Side-chain replacements in a nanobody against a Roadblock/LAMTOR2 domain protein

An arginine on a helix of the target lies in the middle of the site considered here, between a hydrophobic stretch of that helix and a further arginine one turn along. The target is a Roadblock/LAMTOR2 domain-containing protein from Pseudomonadota, possibly a single domain of it, and the binder is a nanobody (VHH) of 118 residues. All structures and binding outcomes described below are computed predictions, with no experimental measurement behind them.

Target sequence: MAGRVRSILRNLQASSAHIEACAVVTLDGLLIASVMSDEVNADRFAAMCASLLTLASRAAQEIARGDLRQIILDGSEGQMLLTHAGGCGVLAVAGRPTAQLGKLILDARSTARELAELEG

Starting nanobody sequence: QVQLVETGGGLVQPGGSLKLSCAASGSTSSISGMGWYRQAPGKQRELVATMFTLGIIYSEDSVKGRFTISRDNAKNTVYLQMNSLKPEDTAVYYCNADVAGYRLLDYWGQGTQVTVSS

This is the structural model for those sequences.
């Protein structure tokens, strides 16, 4: 349900000043909803997020790291987290440069659980 | 399943210290974060501090510098050292354990009372 997903993402960004952008995408790379700058190509971003999570999960299995917990992209302009969102697929959360990583993880995981509950 | 047992609560004077412990048992290998929330009477439960894997920590501004979270991985136990306690720290403190990845679950303890009063 894209409308419910979008509401959850808007609440996430509204409740945390450190979050610059967020999106939920299917594991097939289809955008469900996003809160991000119009300058970002959301469909291309969605495809990249899904590919990253899928590839990282396979890599973790290949070298016996167990189940992938999350991906942390540590860029010069801030961090972005990718994590599972239950049946919805993938949650992406991008933090501003000032964001504390622990807060991003906390907010992302709380939101992922909320999204997972939509699948019932 | 994961079971969480909090200990260490009690009555303390303003300026005093307490150390809370939360021991996890059961299917603990899947835990990716453990932390503390608190709930004062008539208020919503609020985060106090949490520690994720890789030693990543977050603490609310109201407790930074006074409360320190730490973990003993061998015992699956997380601690909250509370210093310089104030009456507004009075609450039931709950342990939370977070499971990330494909399965998204969290678990809660039954809580331990902390009372800061003359």
């Amino acid at each position: 349900m894209a409308g419910r997903v979008r509401s959850i993402l808007r609440n996430l960004q509204a409740s945390s000043a450190h979050i610059e952008a967020c999106a939920v995408v299917t594991l097939d790379g289809l955008l469900i909803a996003s809160v991000m700058s119009d300058e970002v190509n959301a469909d291309r971003f969605a495809a990249m997020c899904a590919s990253l999570l899928t590839l990282a999960s396979r890599a973790a299995q290949e070298i016996a790291r167990g189940d992938l917990r999350q991906i942390i992209l540590d860029g010069s302009e801030g961090q972005m987290l990718l994590t599972h969102a239950g049946g919805c697929g993938v949650l992406a959360v991008a933090g501003r440069p000032t964001a504390q990583l622990g807060k991003l993880i906390l907010d992302a995981r709380s939101t992922a659980r909320e999204l997972a509950e939509l699948e019932g | 399943q994961v079971q969480l047992v909090e200990t260490g609560g009690g009555l303390v004077q303003p300026g005093g210290s307490l150390k809370l412990s939360c021991a996890a048992s059961g299917s603990t290998s899947s835990i990716s974060g453990m932390g503390w929330y608190r709930q004062a009477p008539g208020k919503q439960r609020e985060l106090v501090a949490t520690m994720f894997t890789l030693g990543i920590i977050y603490s609310e501004d109201s407790v930074k510098g006074r409360f320190t979270i730490s973990r003993d991985n061998a015992k699956n136990t997380v601690y909250l050292q509370m210093n310089s306690l104030k009456p507004e720290d009075t609450a039931v403190y709950y342990c939370n354990a977070d499971v990330a990845g494909y399965r998204l679950l969290d678990y809660w303890g039954q809580g331990t009372q902390v009372t800061v009063s003359s």

Residues are numbered sequentially along each chain, without an antibody numbering scheme. The central arginine is the target's R109, with R113 on one side, L101, G102, I105 and L106 on the other, and R69 on a nearby loop. In the starting model, the binder's CDR2 covers the hydrophobic stretch while CDR1 and CDR3 meet the arginines. Each candidate is made from, and compared with, the best design so far, called the working design.

1. For D106S, in CDR3, the computed binding to the target is essentially unaltered. The binder's aspartate lies against the target's R113 and forms a salt bridge with it, whereas serine keeps the contact without the charge pairing. Elsewhere, the binder's F52 gains contact with the target's G102. This salt bridge appears dispensable, perhaps because the binder's D98 also pairs with R113. The starting sequence remains the working design.

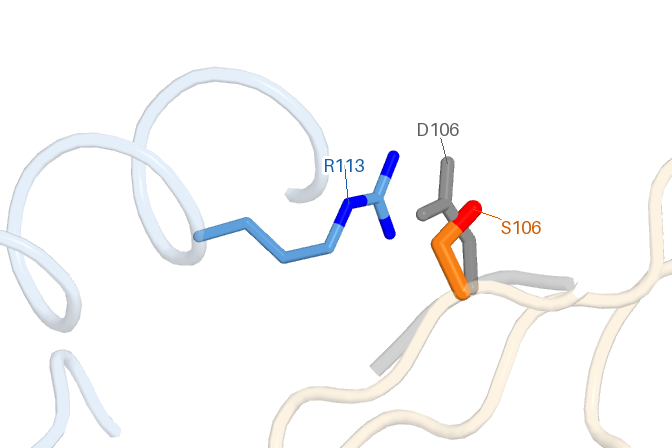
D106S beside the target's R113, with the old side chain in gray, the new one in orange and target residues in blue. Here and below, any dashes link polar atoms that lie close in one sampled model; the discussion ignores those that don't recur across predictions.

2. Y58Q, in CDR2, is predicted to render the binder far less potent than the working design. The tyrosine rests on the target's Q100, G102 and K103, where a loop runs into the helix, and with glutamine no reliable bound arrangement emerges. Glycine leaves the helix backbone exposed, so a plausible reading is that a broad, flat ring covers this spot as a flexible amide cannot. The tyrosine is kept.

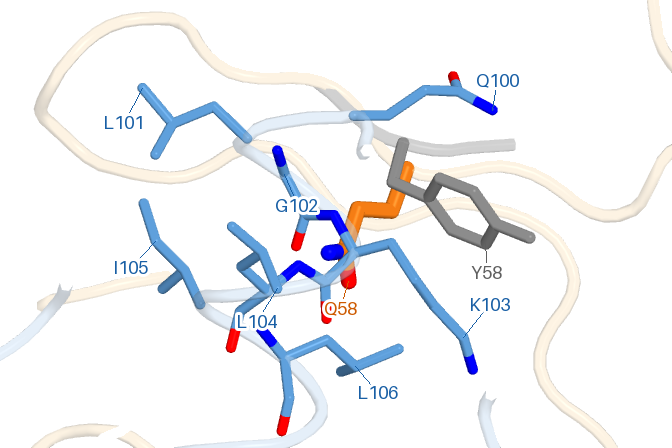
Y58Q, laid onto the earlier design's pose, with the target's residues Q100 to L106.

3. The L104W variant's modelled grip on the target is looser than before. The CDR3 leucine sits among the target's A85, A112 and R113. Tryptophan leaves A85, keeps the other partners, reaches T83 and R109, and hydrogen bonds to the backbone of H84. The binder's T50, F52 and Y102 also gain contacts, but its A100 parts from the target's R109. The large ring may displace CDR3 from a recess better suited to leucine, which stays.

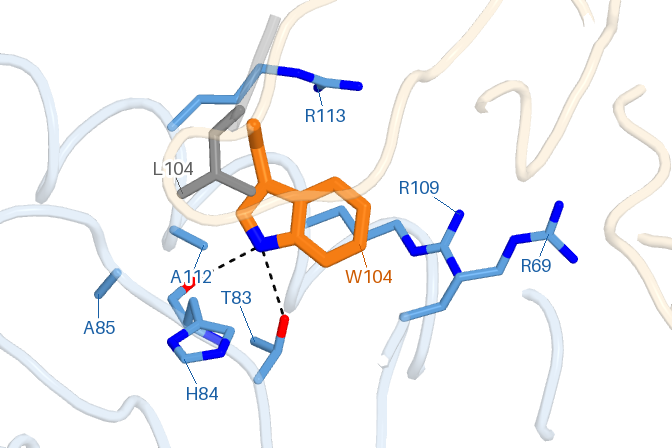
L104W among the target's T83, H84, A85, R109, A112 and R113.

4. The predicted effect of G101Y, also in CDR3, is that binding gets weaker. The glycine only grazes the target's L68, R69 and H84, while tyrosine presses against R69, Q70, I105 and R109, and the neighboring binder residue Y102 engages the target's D67. In exchange, the binder's S32 and A100 lose their interactions with R109, and its L104 comes away from A85. The added bulk seems to crowd out existing contacts, and the replacement is dropped.

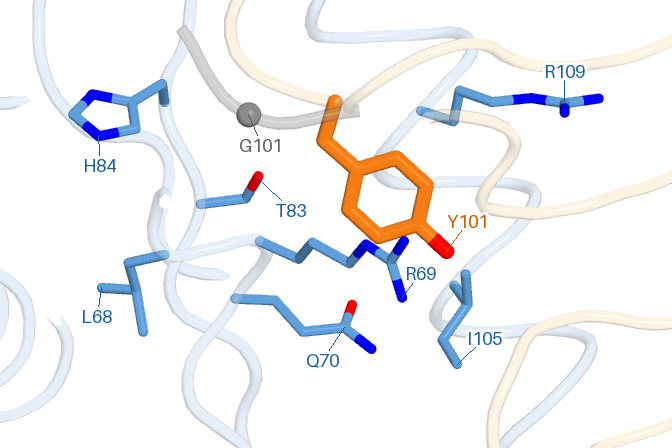
G101Y with the target's L68, R69, Q70, H84, I105 and R109.

5. For Y58R together with Y102K, the computed binding is much weaker. The binder gives up the ring that covers the target's Q100, G102 and K103, along with a CDR3 tyrosine that merely brushes H84, and the complex can no longer be modelled with confidence. Added positive charge could be unwelcome on a surface rich in arginine and lysine. Loss of the ring at 58 might also suffice, as in candidate 2, but the effects cannot be separated. Neither replacement is retained.

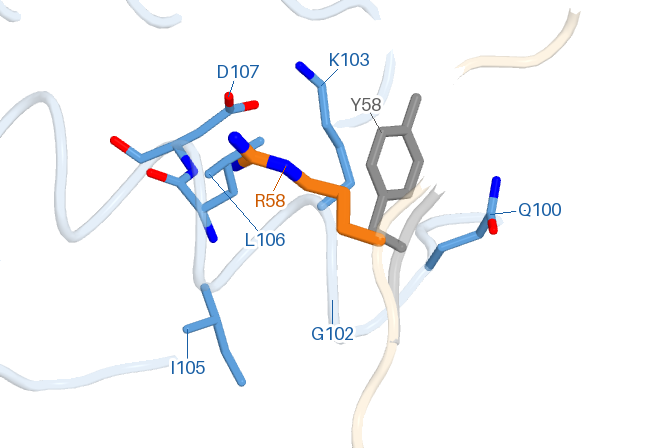
Y58R, laid onto the earlier design's pose, near the target's Q100, G102, K103, L106 and D107.

6. S32E, in CDR1, is expected to leave the binder less potent than the working design. Serine touches the target's R69 and hydrogen bonds to R109, and glutamate forms salt bridges with both. However, the binder's I31 loses its backbone hydrogen bond to R69, and its A100 loses contact with R109. The charge is complementary, so the cost may lie in fitting a long side chain between these arginines. Serine stays in place.

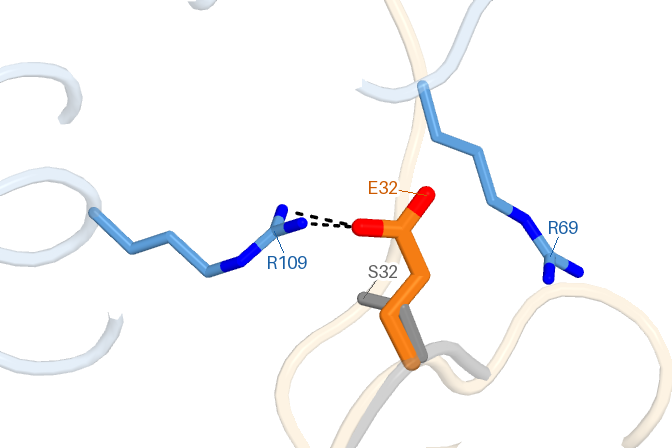
S32E with the target's R69 and R109.

7. With F52H, in CDR2, the predicted hold on the target is looser than before. Phenylalanine lies across the target's I105 and L106, whereas histidine keeps I105, releases L106 and hydrogen bonds to Q70. The binder's T53 gains a hydrogen bond to R69, but its S32 disengages from R69 and R109, and its A100 from R109. A smaller, polar ring is probably a poorer cover for these aliphatic side chains, and phenylalanine is retained.

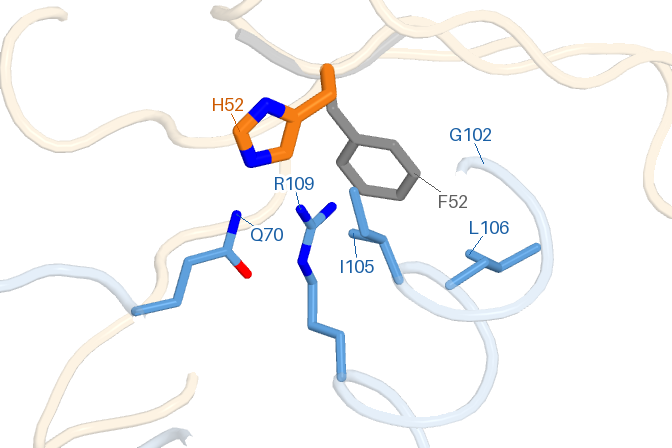
F52H with the target's Q70, G102, I105, L106 and R109.

8. The modelled effect of S32N is that binding gets neither appreciably stronger nor weaker. Asparagine exchanges the serine's contacts with the target's R69 and R109 for a hydrogen bond to Q70. Other binder residues take up the arginines, T53 touching R69 and the V99 backbone bonding to R109, although A100 leaves R109. The binder's Y102 also meets the target's G86. Gains and losses appear to cancel, and the working design is unchanged.

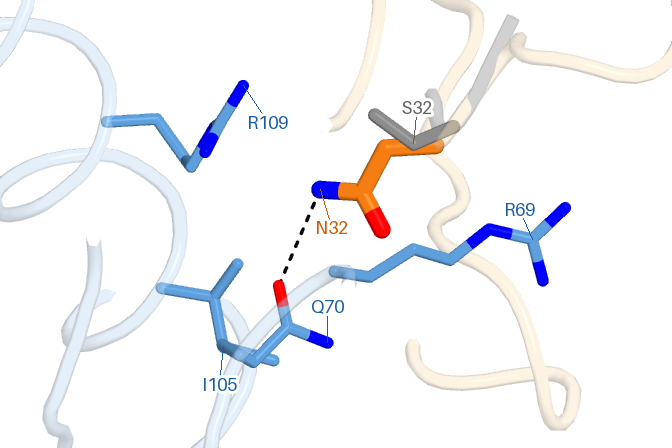
S32N with the target's R69, Q70, I105 and R109.

9. The calculation for Y58D combined with Y102L gives far weaker binding. The binder again loses its ring over the target's Q100, G102 and K103 and its light contact with H84, and no dependable pose is found. A negative charge near the target's K103 does not rescue the pair. Removal of the ring at 58 is the feature shared with candidates 2 and 5, though leucine at 102 may contribute. Both replacements are discarded.

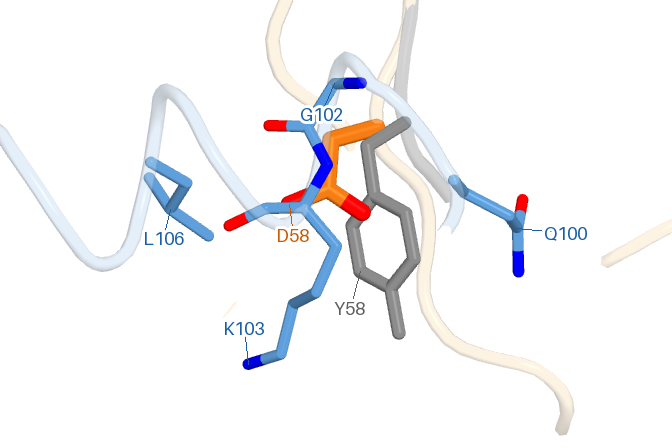
Y58D, laid onto the earlier design's pose, with the target's Q100, G102, K103 and L106.

10. G101L is predicted to make the binder much less potent than the working design. Where glycine skims the target's L68, R69 and H84, leucine yields no trustworthy model of the complex. Taken with G101Y, this suggests that CDR3 has little room here or needs glycine's backbone freedom. The contacts do not explain why leucine fares worse than the larger tyrosine. Glycine is kept.

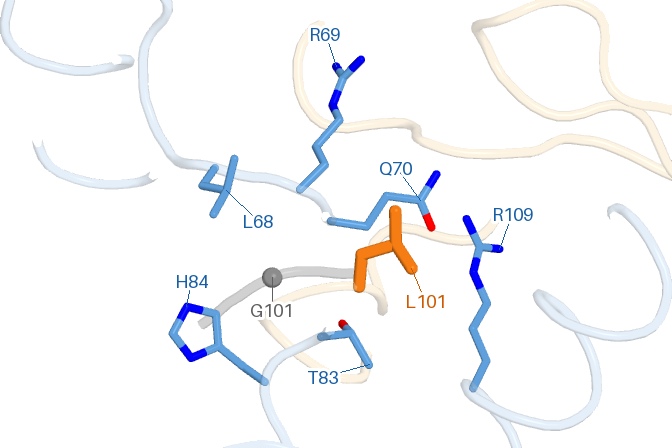
G101L with the target's L68, R69, Q70, T83, H84 and R109.

11. The S32D variant's computed grip on the target is tighter than before. In place of the serine's hydrogen bond, aspartate forms salt bridges with the target's R69 and R109 and sits snugly against both. The binder's T53 bonds to R69, T50 meets L106 and F52 meets G102, while its I56 leaves I105 and its D98 stops pairing with R113. Unlike glutamate and asparagine, aspartate preserves the contact between the binder's A100 and R109. Negative charge on a short side chain therefore seems to be the useful combination, and S32D enters the working design.

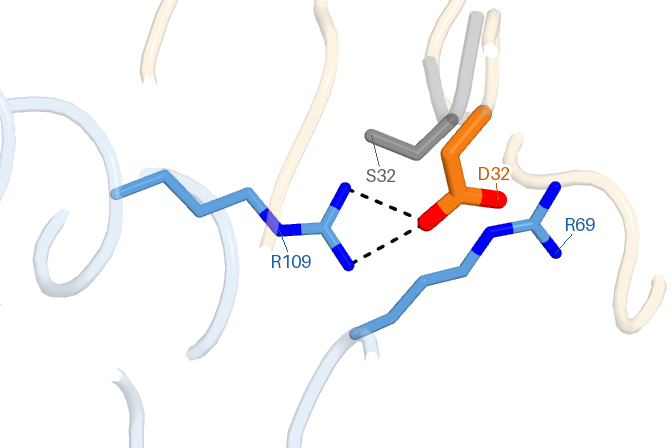
S32D with the target's R69 and R109.

12. The expected effect of T50S with Y102T is that binding gets stronger. In CDR2, serine maintains the threonine's contact with the target's L106, which the binder's Y58 now also reaches. In CDR3, the tyrosine at 102 rests only on the target's H84, whereas threonine adds contact with D67 and hydrogen bonds to it through both side chain and backbone. A small hydroxyl residue suits such a carboxylate, but neither replacement is tested alone, so the gain belongs to the pair. Both are carried forward.

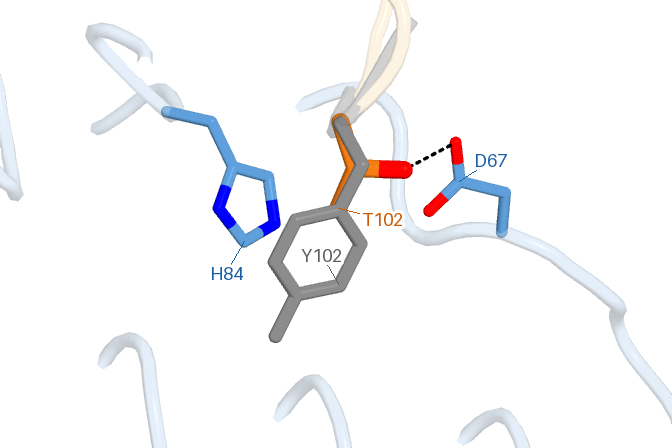
Y102T with the target's D67 and H84.

13. For D98G, in CDR3, the computed binding is far weaker. The aspartate forms a salt bridge with the target's R109, while glycine makes only a marginal approach to R113. The binder's D32 and T53 also lose their salt bridge and hydrogen bond, respectively, to R69. D98 may thus help organize the wider polar network, although a loop loosened by glycine could also be responsible. The aspartate is retained.

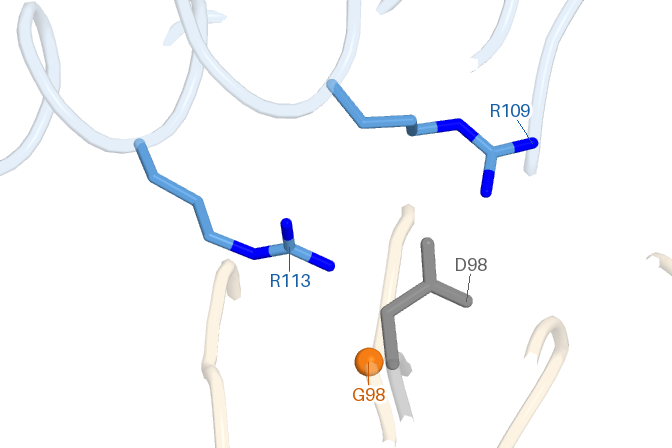
D98G with the target's R109 and R113.

14. D106E is predicted to render the binder more potent than the working design. Glutamate, like the aspartate before it, lies against the target's R113 and forms a salt bridge with it, so the contacts alone do not explain the gain. The longer side chain may reach the arginine more comfortably, which could matter now that the binder's D98 no longer pairs with R113. The replacement is adopted.

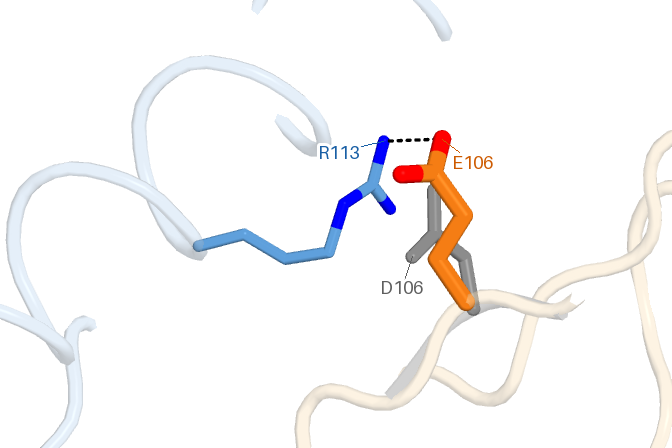
D106E with the target's R113.

15. The T102P variant's modelled grip is much looser than before. Proline still touches the target's D67 and H84 but, having neither a hydroxyl nor a backbone NH, loses the threonine's hydrogen bonds to D67. The binder's D32 fits less closely against R109 and its T53 releases R69, while its I56 regains I105 and its D98 regains R113. The lost bonding to D67 is a plausible cause, as is proline's constraint on the loop. Threonine stays.

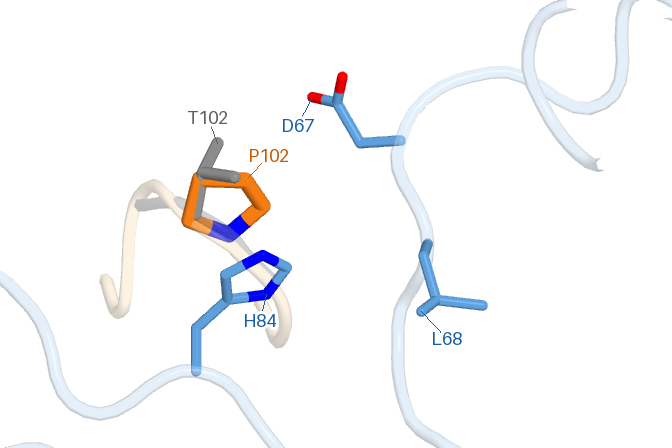
T102P with the target's D67, L68 and H84.

16. The predicted effect of Y58F is that binding stays about the same. Phenylalanine covers the target's Q100, G102, K103 and L106 just as tyrosine does, and the binder's I56 recovers contact with I105. The hydroxyl appears unnecessary, which supports the inference that the ring is what matters in candidates 2, 5 and 9. The working design keeps its tyrosine.

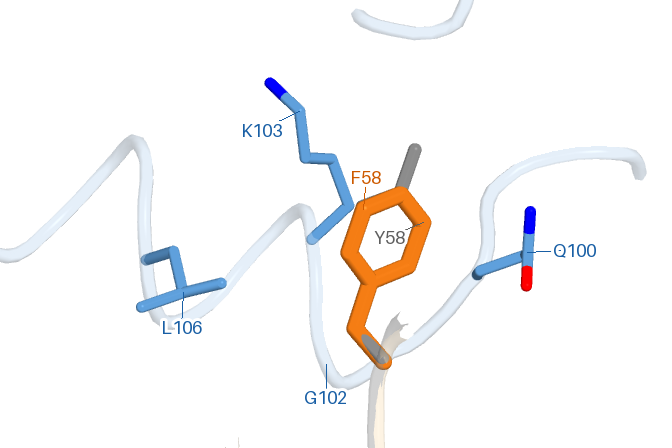
Y58F with the target's Q100, G102, K103 and L106.

The best design overall is candidate 14, which carries S32D, T50S, Y102T and D106E. It is predicted to bind far better than the starting nanobody, and its interface is modelled with confidence.

Final nanobody sequence: QVQLVETGGGLVQPGGSLKLSCAASGSTSSIDGMGWYRQAPGKQRELVASMFTLGIIYSEDSVKGRFTISRDNAKNTVYLQMNSLKPEDTAVYYCNADVAGTRLLEYWGQGTQVTVSS

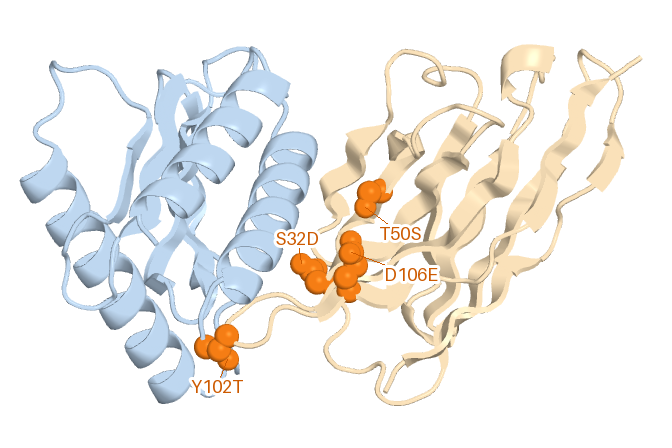
The whole final complex, with the target in pale blue, the binder in pale orange and the side chains that differ from the start as orange spheres.

The predictions favor a binder that meets the target's arginines with carboxylates of suitable length: aspartate at 32 between R69 and R109, aspartate at 98 against R109, and glutamate at 106 against R113. Over the target's hydrophobic stretch they favor aromatic rings, with phenylalanine at 52 on I105 and L106, and tyrosine or phenylalanine at 58 across Q100, G102, K103 and L106. In CDR3 they favor glycine at 101, leucine at 104 among the target's A85, A112 and R113, and threonine at 102 bonding to D67, this last introduced together with serine at 50. They disfavor polar or charged substitutes for the rings, added bulk at 101 or 104, the longer glutamate at 32, glycine at 98 and proline at 102. New contacts tend not to help when they displace those already made around the target's R109.